User: The target is a hemerythrin-like domain-containing protein from an unclassified Microbulbifer.

Target sequence: MDQDIKSQLRIIFRKSEEVFGAENSLGTPDLLPFCNSILELYKAASDMHMEFEEAFIEDFDIHKECTWELAQVCMYHLRLPKYKTHLEKRLKEARSAPDWRAIPVIEHILNAYEDPWKDKEMFYDTNS

Starting nanobody, numbered sequentially along the chain: EVQLVESGGGLVQAGGSLRLSCVASGINVRESFMAWYRQPPGNERDWVATIDEDETFYADSVKGRFTVSRDNAKNTLYLQMNSLEPEDTATYYCWDLLTNIWGQGTLVTVSS

Predicted starting complex, target first:
């Protein structure tokens, strides 16, 4: 069961990157269907929420299949607490190195947990 | 309007085979990102398989026994189920991930 959830999420992550990176992409609005599918799976698998945390953490550290834009809009809705704590740890590490490429990526994802989320209109401005 | 309609379910003996159909309207199955799920009686929906263009992915429990395919001319997604076991008894649903639309399901009963 938990391996199936991680497999499903990785399939969605890879496809979202492909669609988002295509020359004919509309940008961040093209990620909304993938976010909605992840939210549907999360709602349907109420006893597997730790596996969602692990999938996002493993993706950030290992697989790198989920774009930070998709991660951001997913966290606006899901607000996964262990993922947040993990990213805060990674941000401290990136600042110490320093890792100038990682810092803004992590900061954008963490900003989705804030109210207001300052990047929200990049996803929802034309669709709301 | 996107609609997905499953069919082909029924009663089959263990070891048998069955092919399910998911007829789509409002989307092209050729370019869709679609999946099969199943819901055993009294349980939550379980992932069965996903198809993305020509690439297919399967849950470990069905790998080697089930095959997803499509017929673009009929705008239909198929699930070929072989070597059926009583544990495969469920209502089977197709899902279009990009529109987040589910079919209403088709019941498969595998008797021992």
């Amino acid at each position: 069961m938990d391996q199936d959830i991680k497999s499903q999420l990785r399939i969605i992550f890879r496809k979202s990157e492909e669609v988002f990176g295509a020359e004919n992409s509309l940008g961040t609005p093209d990620l909304l269907p993938f976010c909605n599918s992840i939210l549907e799976l999360y709602k349907a698998a109420s006893d597997m929420h730790m596996e969602f945390e692990e999938a996002f953490i493993e993706d950030f550290d290992i697989h790198k299949e989920c774009t930070w834009e998709l991660a951001q809009v997913c966290m606006y809705h899901l607000r996964l607490p262990k993922y947040k704590t993990h990213l805060e740890k990674r941000l401290k590490e990136a600042r110490s190195a320093p890792d100038w490429r990682a810092i803004p990526v992590i900061e954008h994802i963490l900003n989705a947990y804030e109210d207001p989320w300052k990047d929200k209109e990049m996803f929802y401005d034309t669709n709301s | 309007e996107v609609q997905l309609v499953e069919s082909g379910g029924g009663l089959v003996q263990a070891g048998g085979s069955l092919r399910l159909s998911c007829v789509a309207s409002g989307i092209n199955v050729r370019e869709s990102f679609m999946a099969w799920y199943r819901q055993p009686p009294g349980n939550e929906r379980d992932w069965v398989a996903t198809i993305d263009e020509d690439e297919t992915f399967y849950a470990d429990s069905v790998k080697g026994r089930f095959t997803v395919s499509r017929d673009n001319a009929k705008n239909t997604l198929y699930l070929q189920m072989n070597s059926l076991e009583p544990e495969d008894t469920a209502t089977y649903y197709c899902w279009d991930l990009l529109t987040n639309i589910w079919g209403q399901g088709t019941l498969v009963t595998v008797s021992s």

Reply: Every structure here, and every gain, loss or lack of change, is computed rather than measured.

User: What does Asn28→Ile/Glu31→Asp/Phe33→Val/Thr99→Arg do to the nanobody?

Reply: The modelled interface deteriorates sharply, leaving no reliable pose. Of these residues, only Phe33 in CDR1 holds steady contacts in the parent, against target Ile11, Ile12, Lys15 and Phe34. Valine may be too short to cover that largely hydrophobic patch.

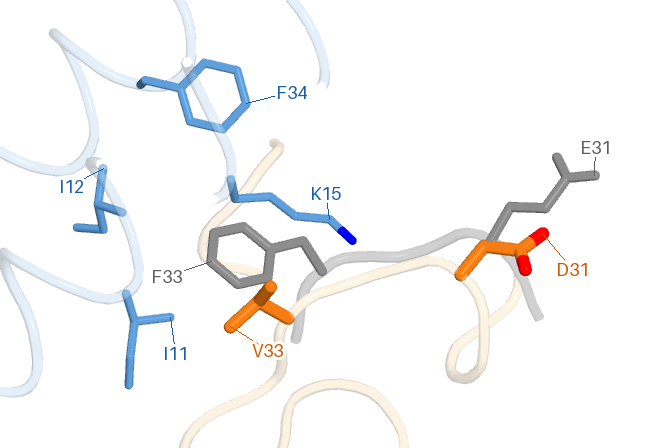
Phe33→Val and Glu31→Asp, with old side chains gray, new ones orange and target Ile11, Ile12, Lys15 and Phe34 blue. Throughout, dashed lines are the polar contacts of just the one model drawn; the text goes by what most predictions agree on, which may be fewer bonds.

User: And Thr50→Arg/Asp52→Ser/Leu97→Phe/Leu98→Val?

Reply: The modelled interface deteriorates badly, and the nanobody's placement becomes uncertain. Serine cannot keep Asp52's salt bridge to target Lys15. In CDR3, the leucines that rest on target Ile12 and Phe34 both change shape, which may spoil their fit.

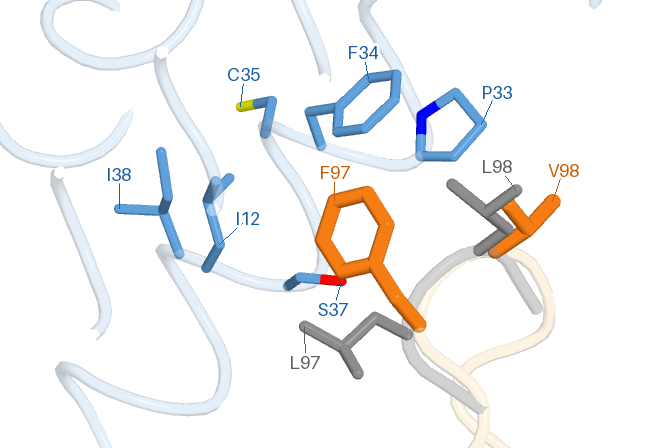
Leu97→Phe and Leu98→Val, overlaid on the parent's pose near target Ile12, Phe34 and Ser37.

User: What about Phe57→Ile/Ala59→Asn/Asn100→Met?

Reply: A large deterioration of the modelled interface follows, with no dependable pose. Ala59 and Asn100 only graze the target, so losing the CDR2 ring of Phe57 against target Ile11 is a plausible cause.

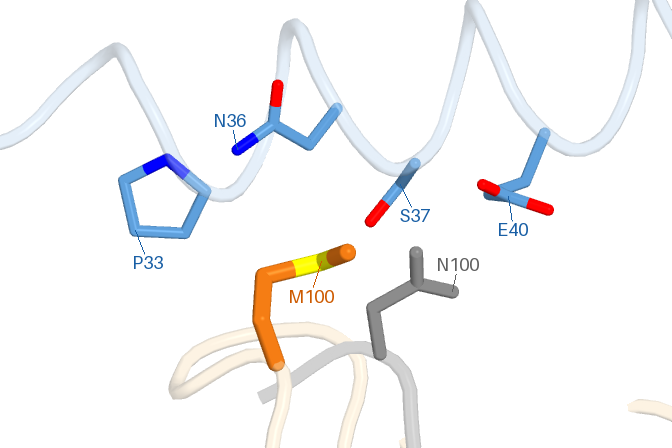
Asn100→Met beside target Pro33, Asn36, Ser37 and Glu40.

User: How does Phe33→Val/Asp52→Glu/Leu97→Tyr fare?

Reply: The modelled interface deteriorates heavily and the pose is unresolved. Glutamate preserves the charge facing target Lys15, but position 33 shrinks again, and a bulky tyrosine may crowd the spot where Leu97's backbone hydrogen-bonds to target Ser37.

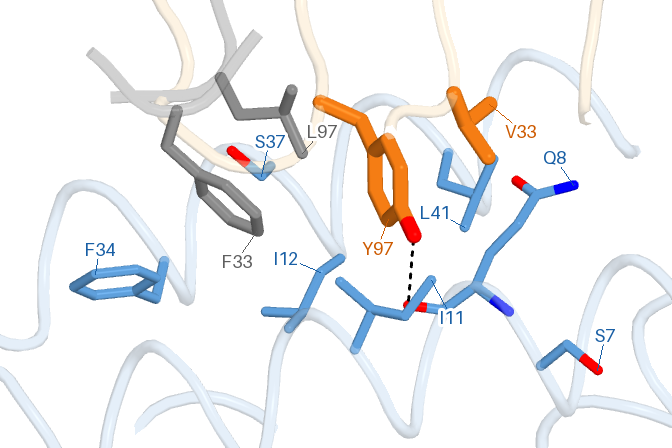
Leu97→Tyr and Phe33→Val near target Ile11, Ile12, Phe34 and Ser37.

User: Next is Phe33→Val/Glu53→Tyr/Phe57→Trp/Trp95→Gly.

Reply: The modelled interface deteriorates steeply, with no clear docking. Replacing Glu53 removes a like charge near target Glu18. However, glycine gives up Trp95's packing on target Ser37, Glu40 and Leu41 just as position 33 loses its ring, possibly stripping away too much surface.

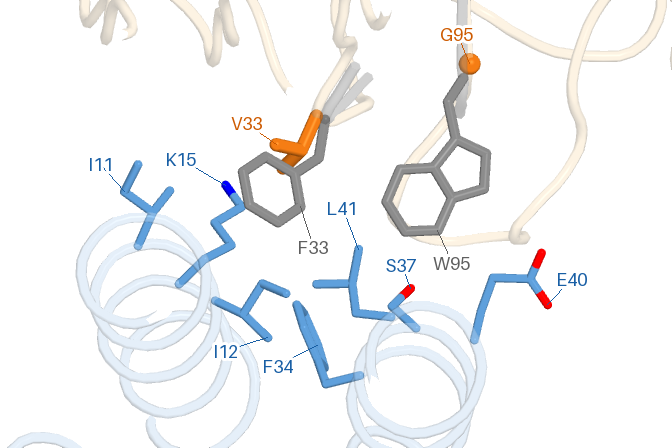
Phe33→Val and Trp95→Gly, overlaid on the parent's pose near target Ile11, Ile12, Ser37 and Leu41.

User: What comes of Arg30→Ser/Phe33→Leu/Met34→Ile/Thr56→Ile?

Reply: The modelled interface deteriorates greatly. Leu33 keeps contact with target Lys15 but loses Ile11, Ile12 and Phe34. The other changed positions make no steady contact before or after, so the lost hydrophobic packing is the likeliest explanation.

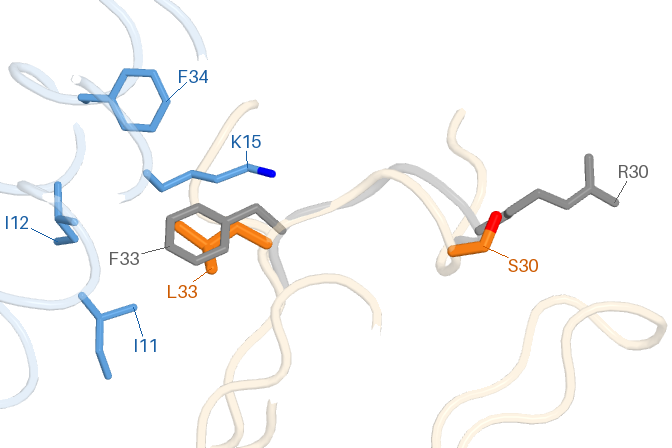
Phe33→Leu and Arg30→Ser, with target Ile11, Ile12, Lys15 and Phe34.

User: And Asp52→Lys/Glu53→Lys/Leu97→Val/Leu98→Thr?

Reply: This round brings a severe deterioration of the modelled interface, and no trustworthy pose. Lys53 could complement target Glu18, but Lys52 turns an attraction to target Lys15 into a possible repulsion, and both CDR3 leucines give way to shorter side chains.

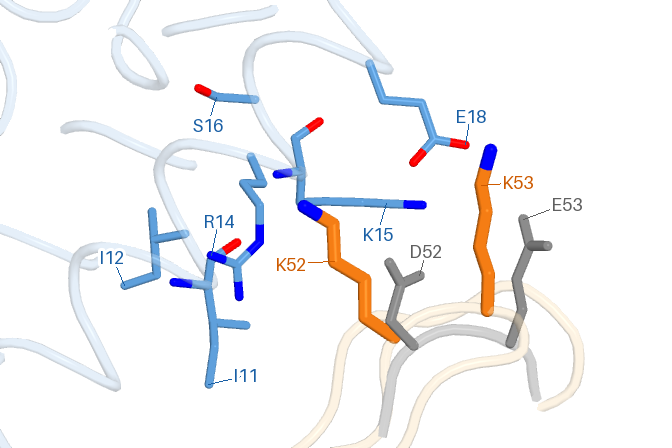
Asp52→Lys and Glu53→Lys, overlaid on the parent's pose near target Arg14, Lys15 and Glu18.

User: What happens with Glu31→Asp/Asp52→Tyr/Ala59→Leu/Trp95→His?

Reply: The modelled interface improves, and this becomes the parent. Tyr52 trades the salt bridge for packing on target Ile11 and Lys15, and removes a negative charge near target Glu18. His95 keeps only target Ser37 from the tryptophan's contacts, while Asp31 and Leu59 make no steady contact.

The pose also shifts. Binder Phe33 leaves target Lys15 and Phe34 and gains Gln8. In the framework, Tyr37 loses its hydrogen bond to target Gln8 but reaches Ala44, and Trp47 gains target Leu41. The new ring at 52 and smaller one at 95 may allow a better seating, though neither is tested alone.

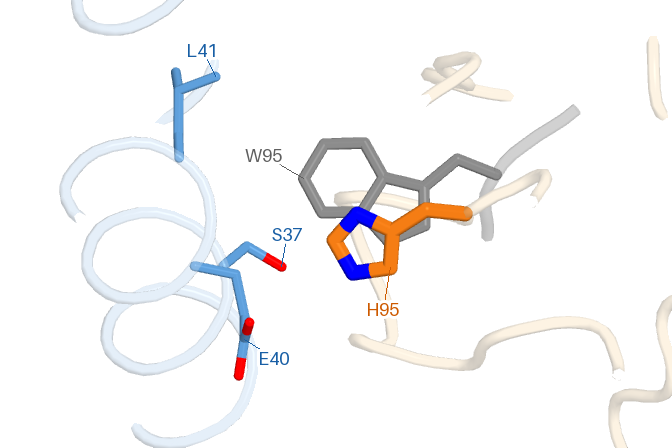
Trp95→His beside target Ser37, Glu40 and Leu41.

User: From there, what does Phe33→Leu/Tyr52→Asp/His95→Trp do?

Reply: The modelled interface deteriorates markedly, and the pose becomes unreliable. Two of the recent changes are undone, including the tyrosine on target Ile11. Leucine may also cover target Gln8, Ile11 and Ile12 less well than Phe33.

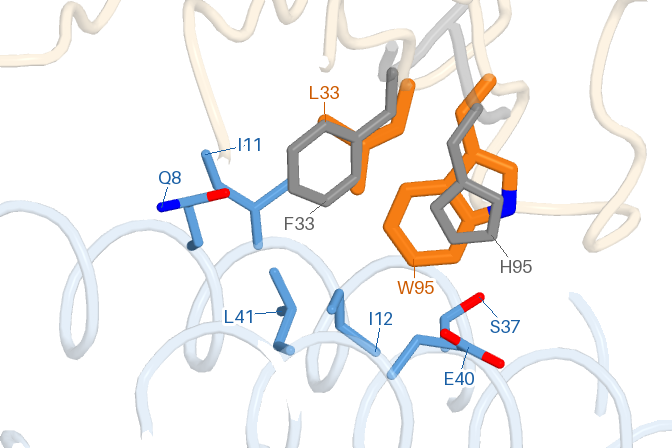
Phe33→Leu and His95→Trp near target Gln8, Ile11, Ile12 and Ser37.

User: How about Phe57→Arg/Leu98→Lys/Asn100→Asp?

Reply: The modelled interface deteriorates drastically, without a credible pose. In the parent, Phe57 lies along target Asp4, Ser7, Gln8 and Ile11, Leu98 on target Lys15 and Phe34, and Asn100 on target Pro33 and Asn36. Burying charges at these sites is probably costly.

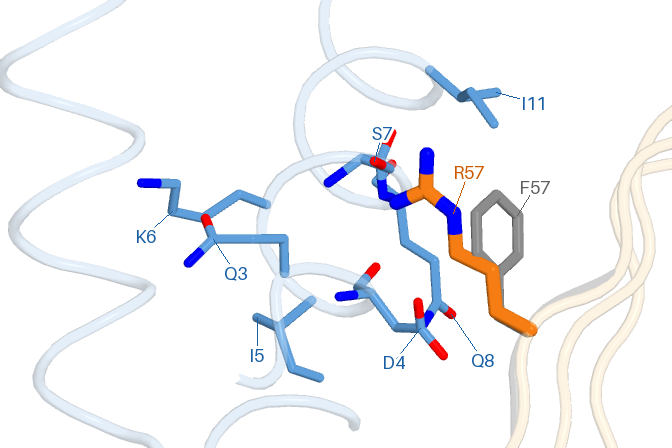
Phe57→Arg, overlaid on the parent's pose near target Asp4, Ser7, Gln8 and Ile11.

User: And Glu55→Gly/Tyr58→Trp/Leu98→Asp?

Reply: Here the modelled interface deteriorates sharply, with placement left in doubt. Glu55 only brushes target Ile11, and Tyr58 bonds to target Asp4 through its backbone, which tryptophan could also do. That makes aspartate facing hydrophobic target Phe34 the leading suspect.

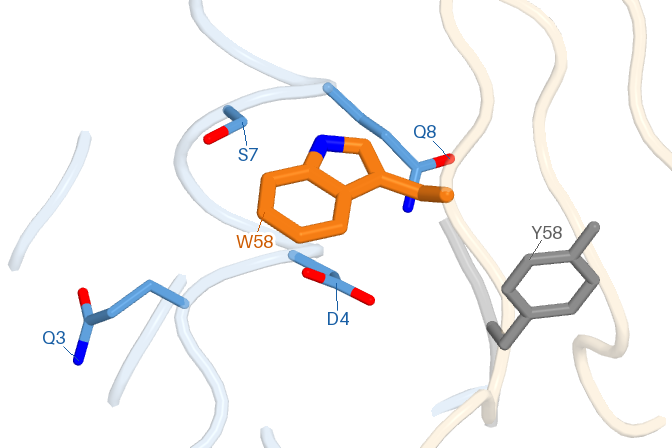
Tyr58→Trp, overlaid on the parent's pose near target Asp4, Ser7 and Gln8.

User: What does Phe33→Met/Phe57→Tyr/Tyr58→Ser give?

Reply: The modelled interface improves greatly, making this the new parent. Met33 retains the packing on target Gln8, Ile11 and Ile12, and Tyr57 retains target Asp4, Ser7, Gln8 and Ile11. Ser58 loses the backbone hydrogen bond and merely grazes target Asp4. These contacts do not explain the gain. Flexible methionine may fit more snugly, and tyrosine's hydroxyl may suit its polar neighbors, but the credit cannot be divided.

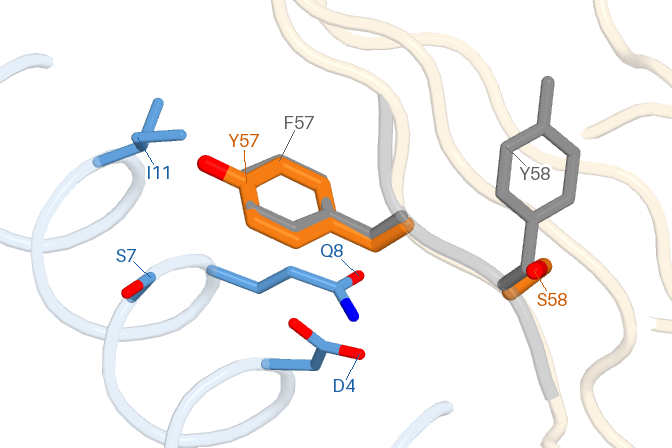
Phe57→Tyr and Tyr58→Ser beside target Asp4, Ser7, Gln8 and Ile11.

User: What about Thr50→Ala/Leu98→Gln/Asn100→Ser?

Reply: The modelled interface deteriorates badly and no convincing pose emerges. The parent's Thr50 hydrogen-bonds to target Gln8, and alanine lacks its hydroxyl. Gln98 also brings a polar group toward target Phe34, while Ser100 may fall short of target Pro33 and Asn36.

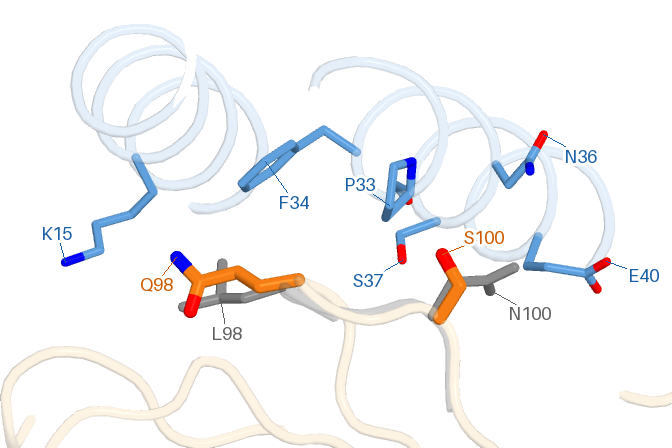
Asn100→Ser and Leu98→Gln, overlaid on the parent's pose near target Lys15, Pro33, Phe34 and Asn36.

User: And Thr50→Val/Ser58→Tyr/Leu97→Tyr/Leu98→Val?

Reply: The result is a major deterioration of the modelled interface, with an indeterminate pose. Valine mimics Thr50's shape but lacks the hydroxyl for target Gln8. Enlarging Leu97 and shortening Leu98 may also disturb CDR3 against target Ser37 and Phe34.

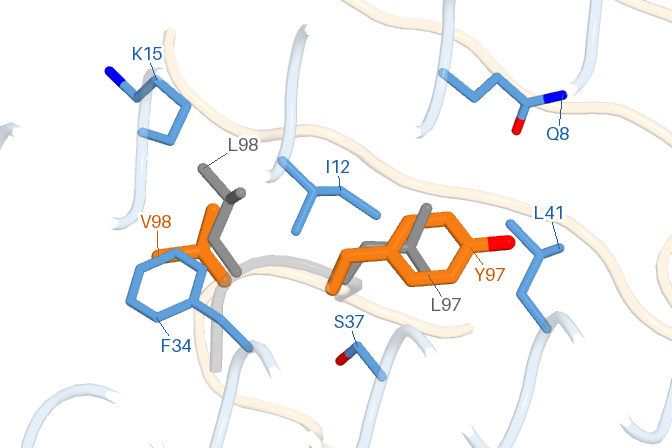
Leu97→Tyr and Leu98→Val, overlaid on the parent's pose near target Lys15, Phe34 and Ser37.

User: How does Met33→Phe/Ser58→Thr/Leu98→Gly do?

Reply: The modelled interface deteriorates heavily. Positions 33 and 58 keep their partners, but Gly98 leaves target Lys15 and only skims Pro33 and Phe34. Binder Tyr37 also loses target Leu41, and Trp47 loses target Ala44 and Met48, suggesting that Leu98 may help steady the whole arrangement.

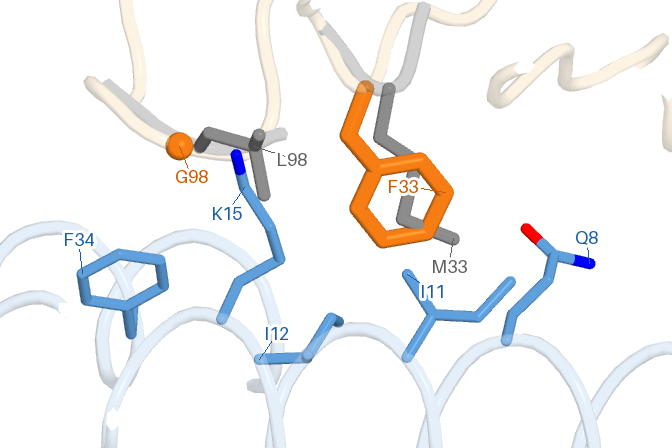
Met33→Phe and Leu98→Gly near target Gln8, Ile11, Ile12, Lys15 and Phe34.

User: What of Ser58→Gly/Leu59→Tyr/Leu98→Thr?

Reply: The modelled interface deteriorates steeply. Tyr59 packs on target Ala45 and Met48, where leucine only brushed Met48. But Gly58 drifts from target Asp4, Thr98 gives up target Lys15 and Phe34, and binder Tyr37 again loses target Leu41. The added packing apparently cannot compensate.

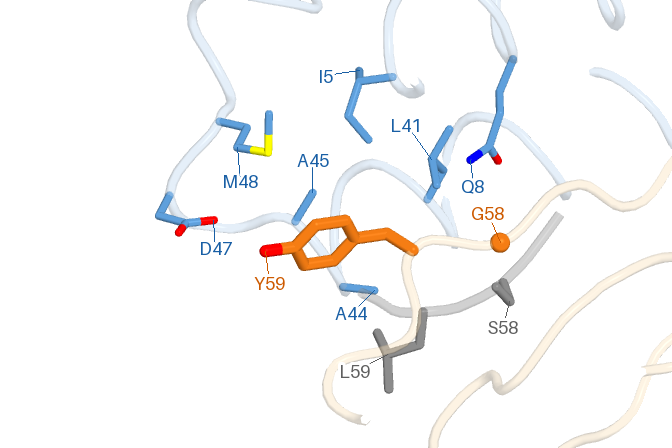
Leu59→Tyr and Ser58→Gly, with the parent overlaid on the new pose near target Ala44, Ala45 and Met48.

User: And Asn28→Ile/Met33→Ile/Tyr52→Asp/Tyr57→Phe?

Reply: The modelled interface deteriorates severely, leaving the pose unsettled. Met33, Tyr52 and Tyr57 all touch target Ile11 in the parent. Branching one, charging another and removing the third's hydroxyl probably disrupts that cluster.

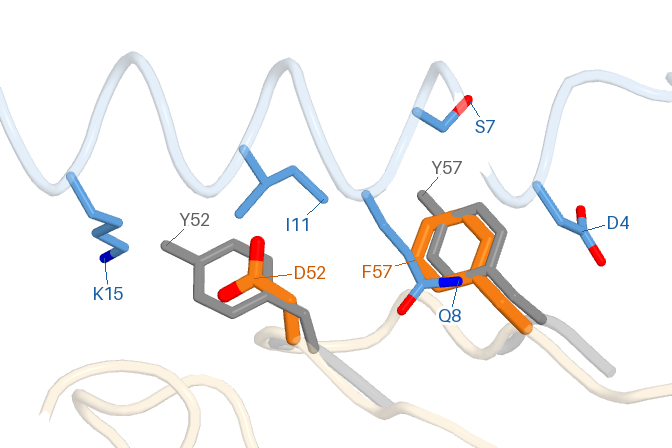
Tyr57→Phe and Tyr52→Asp near target Asp4, Ser7, Gln8, Ile11 and Lys15.

User: What does Met33→Ile/Tyr52→Asp/Ser58→Tyr/Asn100→Ser do?

Reply: The modelled interface deteriorates by a wide margin, with no reliable placement. Tyr57 stays this time, so Ile33 and Asp52 remain suspects around target Ile11, though shortening Asn100 beside target Pro33 and Asn36 could contribute.

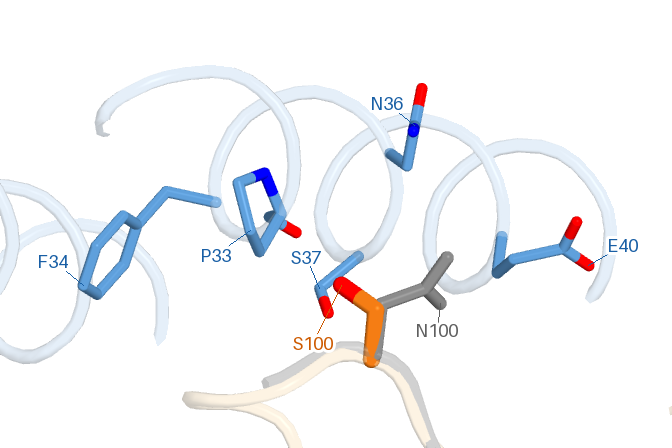
Asn100→Ser, overlaid on the parent's pose near target Pro33, Phe34 and Asn36.

User: Which design comes out best?

Reply: It is the one carrying Glu31→Asp/Phe33→Met/Asp52→Tyr/Phe57→Tyr/Tyr58→Ser/Ala59→Leu/Trp95→His. Its modelled interface improves greatly on the start and is confidently predicted.

Final sequence: EVQLVESGGGLVQAGGSLRLSCVASGINVRDSMMAWYRQPPGNERDWVATIYEDETYSLDSVKGRFTVSRDNAKNTLYLQMNSLEPEDTATYYCHDLLTNIWGQGTLVTVSS

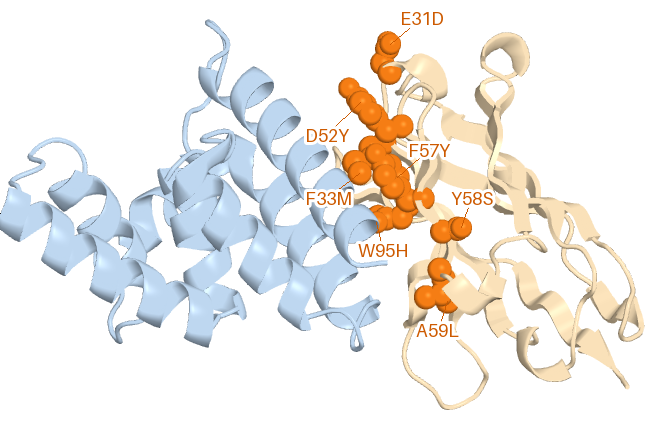
The final complex, with the target pale blue, the nanobody pale orange and side chains that differ from the start as orange spheres.

User: So what does this target want from a binder?

Reply: The predictions favor hydrophobic and aromatic cover around target Gln8, Ile11 and Ile12, supplied by binder Met33, Tyr52 and Tyr57, with Thr50's hydroxyl bonded to target Gln8. In CDR3, they favor compact His95 and Leu97 at target Ser37, Leu98 on target Lys15 and Phe34, and Asn100 by target Pro33 and Asn36.

The framework shares the load. Binder Tyr37 and Trp47 cover target Leu41 and Ala44, with a backbone hydrogen bond between Trp47 and Ala44. Binder Trp102 rests on target Glu40, and binder Lys63 forms a salt bridge with target Asp4.

The predictions argue against valine, leucine or isoleucine at binder position 33, losing the hydroxyl at 50, returning to aspartate at 52, and replacing either CDR3 leucine, especially with small, polar or charged residues at 98. Because every round combines changes, these preferences remain inferences.